Interviewer: The starting design is a nanobody against the bacterial endoribonuclease YoeB.

Target: MNLAFTPTGWDDLNYWADRDRATYKKVRVLLKEVVRTPFEGTGKPEPLKYQLGNVWSRRITQEHRLVYAVEDEQIVVLAARFHYGE

Starting design: QVQLVESGGGVVQPGRSLRLSCAASGFTVRRYNMGWYRQAPGKQRELVASIYAIAGYTNYADSVKGRFTISRDNSKNTMYLQMNSLKPEDTAVYYCAKYAGPLGDRIDYWGQGTQVTVSS

Predicted complex (target, then binder):
């Protein structure tokens, strides 16, 4: 299953890579799990309610979530950092 | 005070297009997940299209995929639904909805609705 990033998701990954190595490593571990087992694993995977379809979240830290869409042939990373309506 | 006002509904022939607008006040559309729902007579309200705020990621019901496009104009604080190749089965009251919460997974406001009728 391929892994794809929106611009926001890509920027979030690099934000951690540049500023917080421990959080960056956590995100990489979560991404490996998501590709293998999109609906179960660490970080309490939960679907977003109200039929947003295939969008899920996992906890990175208390404040930050990995948000991803599960598509037929790929995982799309939508965000990997808390965004209050940027 | 949060308010959602739909417009752009009407009566059209099959195969034609309509564009619905959802003018928002009391919040910024860019900040929240939003969606379009519809309710046909005698049926439950169903999700038609949604947009995830941060990434602009969109989802569509299978019945409208390829025909409908959800979008937003942050400068006008308005969400849109472009409906192409309309079918009689698309006849319904269309509602816009605002999601709430940090993950945007709960609807907290609905618009009043706008009628779309597709008839020959």

How does it sit?

Designer: Every structure and binding effect here is predicted by computation, not measured. Numbering runs sequentially along each chain, without an antibody scheme.

The binder's CDR2 loop lays Y52, I54, A55 and Y57 over a largely nonpolar target surface that includes V55, V67, A69 and L78, with Y57 hydrogen-bonded to target E71. Binder N59 and framework residue L47 meet target L52. In CDR3, Y99 rests against target Y50 and bonds to its backbone, while L103 reaches target L48 and R65.

Interviewer: The first round changes the binder's R to D at position 31 and P to E at position 102. What happens?

Designer: R31 lies against target G85, and P102 has no lasting contact. The modelled interaction gets stronger, making this the best design so far. D31 grazes target E86, while E102 meets target F82 and Y84. That added contact may help, but the mutations cannot be credited separately.

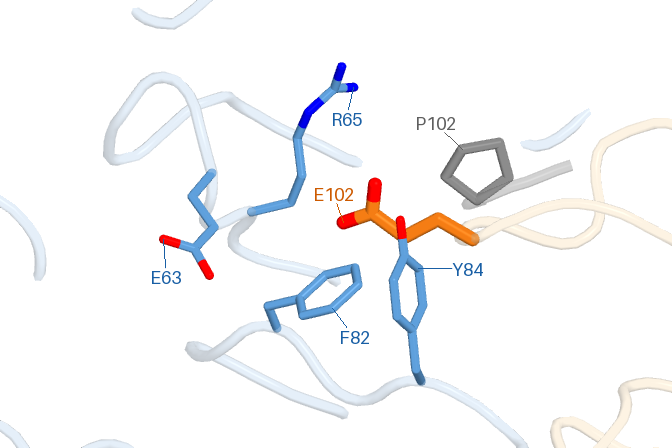
P to E at position 102, with the old side chain gray, the new one orange, and target E63, R65, F82 and Y84 blue. The close-ups each come from a single predicted structure, whose polar contacts are dashed; the description keeps to bonds found in a majority of the models.

Interviewer: What about S to Y at position 50 with E to S at position 102?

Designer: S50 hydrogen-bonds to target Q51, and E102 touches target F82 and Y84. This pair weakens the modelled interaction and is dropped. The tyrosine only brushes target Y50 and L52, the serine hardly reaches Y84, and binder N59 loses bonds to target Q51 and N54. Either mutation could be responsible.

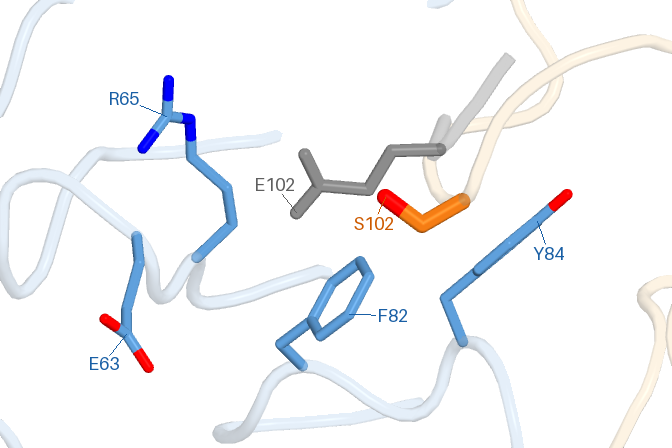
E to S at position 102, near target R65, F82 and Y84.

Interviewer: And E to W at position 102?

Designer: Again this replaces the glutamate on target F82 and Y84. The modelled interaction gets stronger, so W102 is kept. It lies against target R65, V67, R81, F82 and H83. Its broad ring probably suits a patch where aromatic groups, valine and arginine side chains all offer surface to cover.

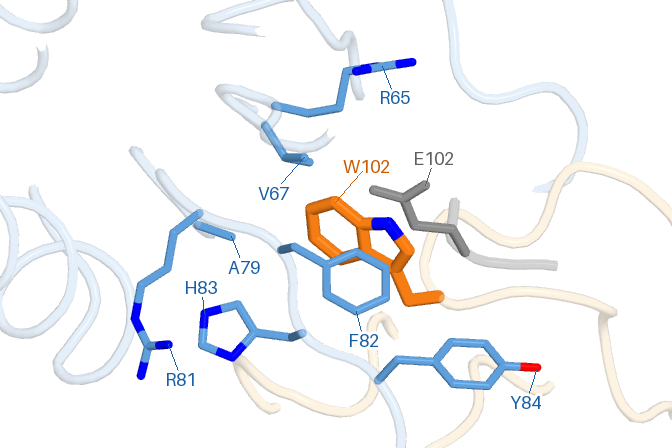
E to W at position 102, among target R65, V67, R81, F82 and H83.

Interviewer: What does D to E at position 105 do?

Designer: D105 now only skims target Y50. The modelled interaction is essentially unchanged, and the aspartate stays. Glutamate skims the same residue, so the extra length seems to offer little at this edge.

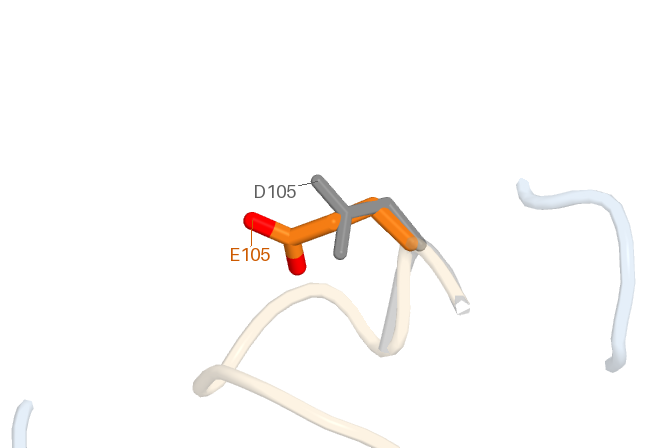
D to E at position 105, with no target residue near enough to draw.

Interviewer: Suppose that mutation comes with D to N at position 31 and Y to L at position 52?

Designer: Beforehand, D105 skims target Y50, D31 touches target G85, and Y52 presses on target L48, Q51, V67 and L78. The modelled interaction gets much stronger, and all three carry forward.

The new contacts are light: N31 with target E86, binder L52 with target Q51, V55 and L78, and E105 with target K49 and Y50. However, binder I54 gains target L78 and A79, and N59 bonds to target N54. Perhaps the smaller leucine lets CDR2 settle while asparagine removes a repulsion near E86, though neither is isolated.

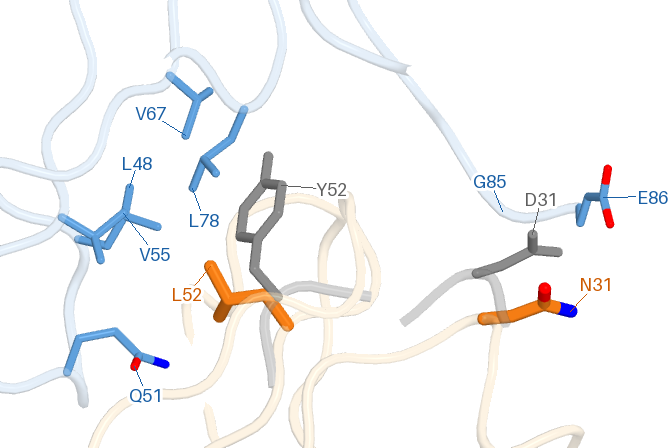
Y to L at position 52 and D to N at position 31, with target Q51, V55, L78 and E86.

Interviewer: How does W to P at position 102 fare?

Designer: W102 now covers target R65, V67, F82, H83 and Y84. Without it the modelled interaction is far weaker, so it stays. Proline just grazes F82 and is presumably too compact to span the patch.

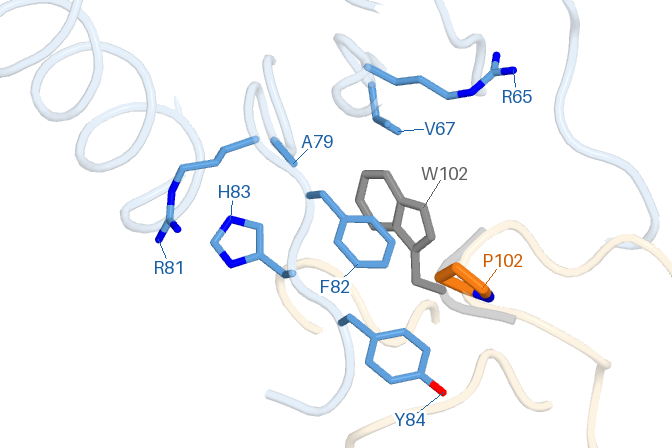
W to P at position 102, beside target R65, V67, F82, H83 and Y84.

Interviewer: And N to Y at position 59?

Designer: N59 touches target L52 and hydrogen-bonds to target N54. The modelled interaction weakens sharply, and N59 is retained. Tyrosine lies along target L52, G53 and N54 without that bond, and binder S50 loses its bond to target Q51. A small polar group appears to fit this loop better than a ring.

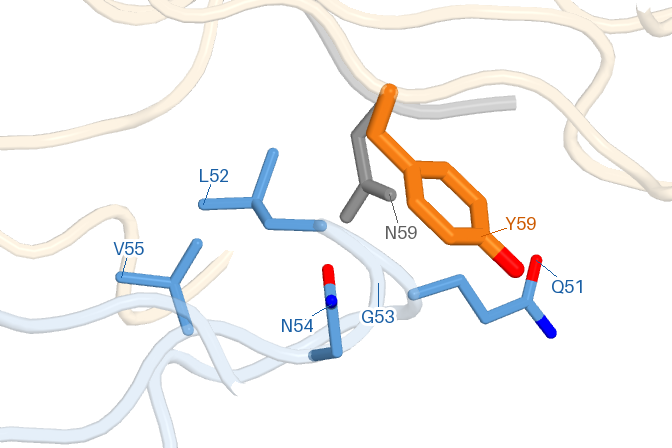
N to Y at position 59, beside target L52, G53 and N54.

Interviewer: What comes of A to L at position 55 with E to L at position 105?

Designer: A55 sits against target T6, and E105 brushes target K49 and Y50. The modelled interaction gets much weaker, so neither is kept. The binder cannot be placed reliably, which leaves no contacts to explain the loss.

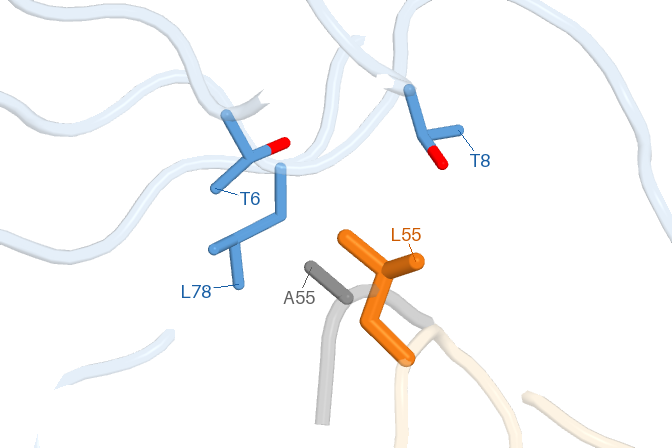
A to L at position 55, with target T6, T8 and L78.

Interviewer: What about N to D at position 31 and I to V at position 107?

Designer: N31 grazes target E86, and I107 rests on target Y50. The modelled interaction gets weaker, and the best design so far stands. D31 holds no stable contact, while V107 still meets Y50. Repulsion from E86 is plausible, but the smaller valine could also contribute.

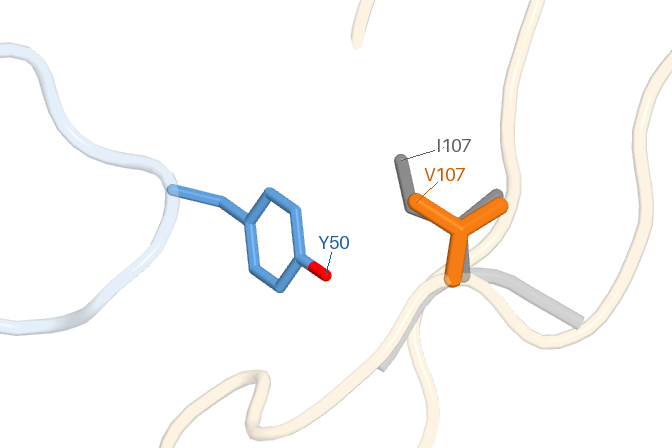
I to V at position 107, next to target Y50.

Interviewer: How about L to I at position 103?

Designer: L103 lightly touches target L48, S57, R65 and V67. The swap leaves the modelled interaction far weaker and is set aside. Isoleucine leans on L48 alone, and binder N59 loses its bond to target N54. Branching next to the backbone may fit poorly here, even at equal size.

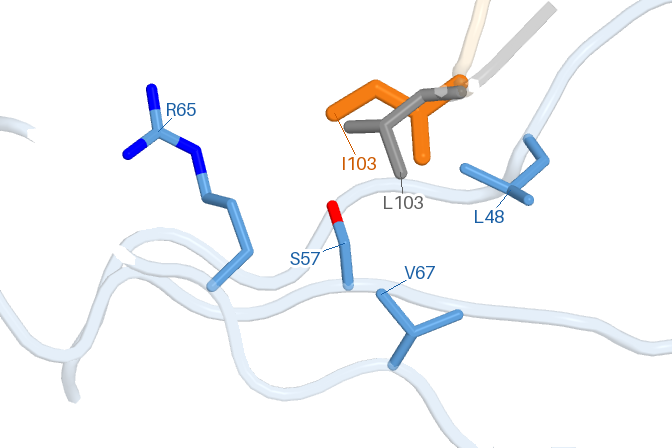
L to I at position 103, among target L48, S57, R65 and V67.

Interviewer: And W to F at position 102?

Designer: Tryptophan spans target R65, V67 and F82 through Y84. With phenylalanine the modelled interaction gets much weaker, so W102 remains. The smaller ring merely brushes H83, and binder S50 and N59 lose their hydrogen bonds. Being aromatic is apparently not enough without tryptophan's breadth.

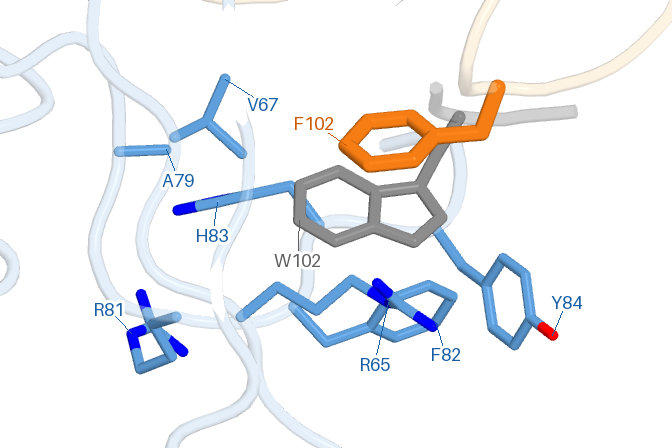
W to F at position 102, near target R65, V67, F82, H83 and Y84.

Interviewer: What does L to V at position 103 do?

Designer: It replaces the leucine that skims target L48, S57, R65 and V67. The modelled interaction weakens greatly, and leucine stays. Valine contacts only L48, and neighbouring binder W102 loses target H83. Valine branches where isoleucine does, which supports the idea that shape matters here.

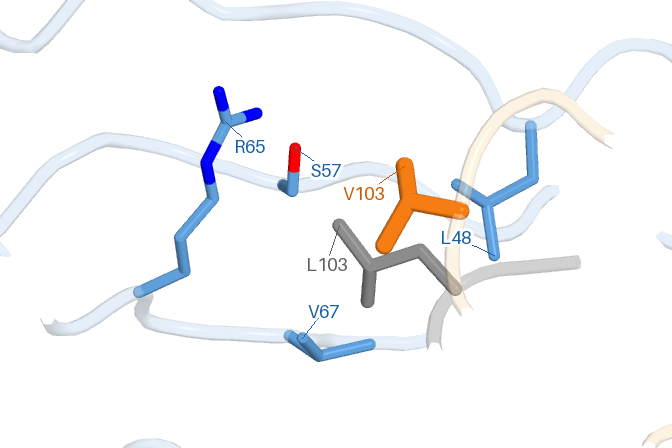
L to V at position 103, with target L48, S57, R65 and V67.

Interviewer: Take Y to M at position 99, W to F at position 102 and I to V at position 107 together.

Designer: Y99 and I107 both hold target Y50, and W102 covers the patch around target F82. The modelled interaction is much weaker, and none is kept. The binder shifts: F102 meets target S57, V67, Y84 and G85, while M99 and V107 find no lasting partner. Phenylalanine alone is already costly, so the others' share is unclear.

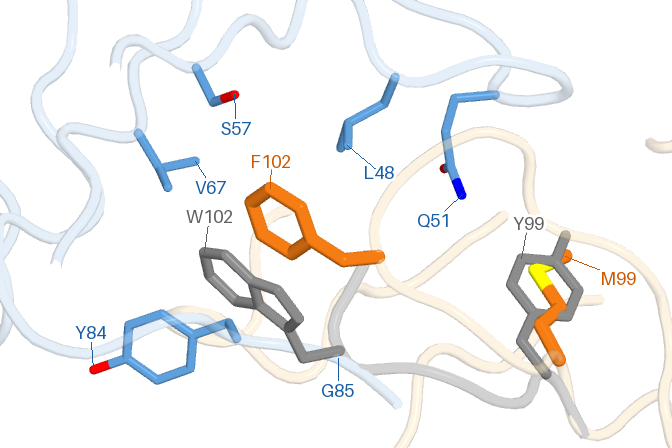
W to F at position 102 and Y to M at position 99, with the old binder laid onto the new pose near target S57, V67, Y84 and G85.

Interviewer: What about A to V at position 53 with W to E at position 102?

Designer: A53 has no regular target contact, while W102 reaches from target R65 and V67 across to Y84. The modelled interaction gets far weaker, and both are discarded. V53 grazes target E86, and E102 touches only target F82. Losing tryptophan is the likelier cause, given the earlier comparison with glutamate.

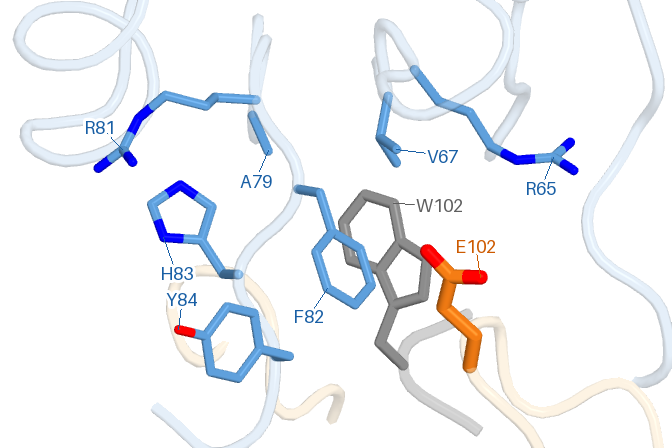
W to E at position 102, among target R65, V67, F82, H83 and Y84.

Interviewer: And A to V at position 55?

Designer: A55 rests on target T6. The mutation makes the modelled interaction much weaker, so alanine stays. Valine touches target T6 and L78, but binder I54 loses target L78 and A79, and S50 loses its bond to target Q51. Extra bulk may displace the loop, which would also fit the round with leucine here.

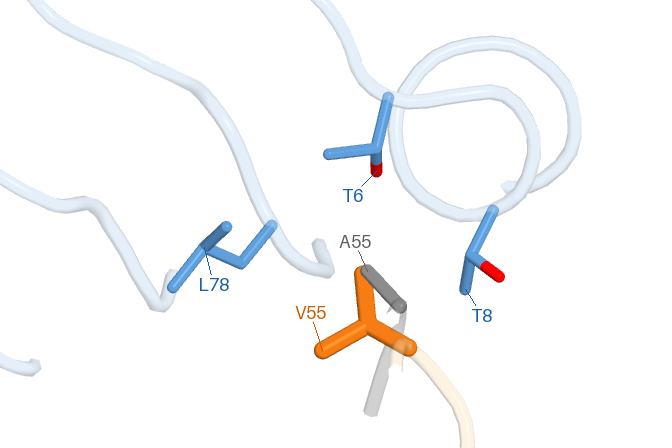
A to V at position 55, beside target T6, T8 and L78.

Interviewer: How do Y to M at position 99 and L to F at position 103 fare?

Designer: Y99 lies on target Y50 and bonds to its backbone, while L103 brushes target L48, S57, R65 and V67. The modelled interaction gets weaker, and the pair is dropped. M99 still touches Y50 but lacks the bond. F103 meets L48 and R65 as binder W102 loses R65. The missing bond or competition between the rings could explain it.

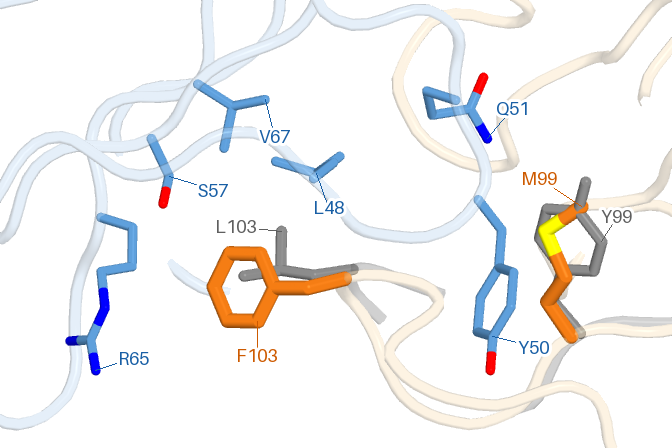
L to F at position 103 and Y to M at position 99, near target L48, Y50 and R65.

Interviewer: What about G to D at position 56, W to M at position 102 and I to V at position 107?

Designer: G56 has no stable contact, W102 covers the patch around target F82, and I107 touches target Y50. The modelled interaction gets much weaker, so none carries forward. M102 keeps only target Y84, while D56 and V107 make no lasting contact. The narrow methionine probably covers too little, though the other mutations may add to the loss.

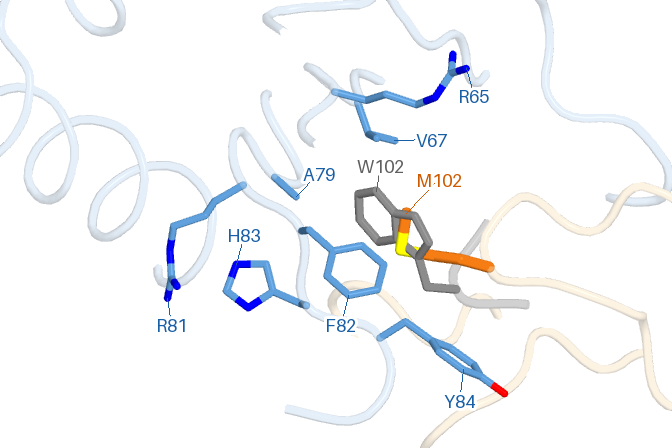
W to M at position 102, with target R65, V67, F82, H83 and Y84.

Interviewer: Which design ranks highest overall?

Designer: The one from the fifth round, which differs from the start by carrying N31, L52, W102 and E105. Its modelled interaction is much stronger than the starting design's, and its interface is confidently predicted.

Final design: QVQLVESGGGVVQPGRSLRLSCAASGFTVRNYNMGWYRQAPGKQRELVASILAIAGYTNYADSVKGRFTISRDNSKNTMYLQMNSLKPEDTAVYYCAKYAGWLGERIDYWGQGTQVTVSS

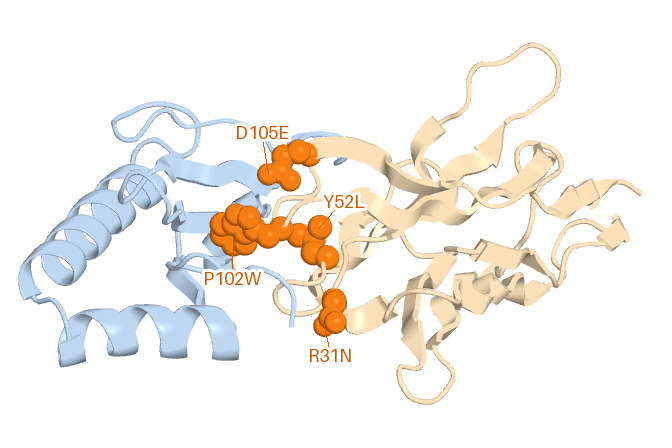
The whole final complex, target pale blue and binder pale orange, with side chains that differ from the start as orange spheres.

Interviewer: What does this target want from a binder?

Designer: In CDR3, the predictions favor tryptophan at 102, spread over target R65, V67, F82, H83 and Y84, with leucine beside it at 103. Binder Y99 and I107 hold target Y50, though the evidence for them comes only from combined mutations.

In CDR2, they favor small polar residues at 50 and 59 for bonds to target Q51 and N54, and alanine at 55 against target T6. Binder I54, Y57 and framework L47 supply nonpolar contact, with Y57 also bonding to target E71, but no round varies them. Leucine at 52 and neutral asparagine at 31 are favored as part of a combination.

The predictions argue against smaller side chains at 102, isoleucine or valine at 103, added bulk at 55, and tyrosine in place of the asparagine at 59.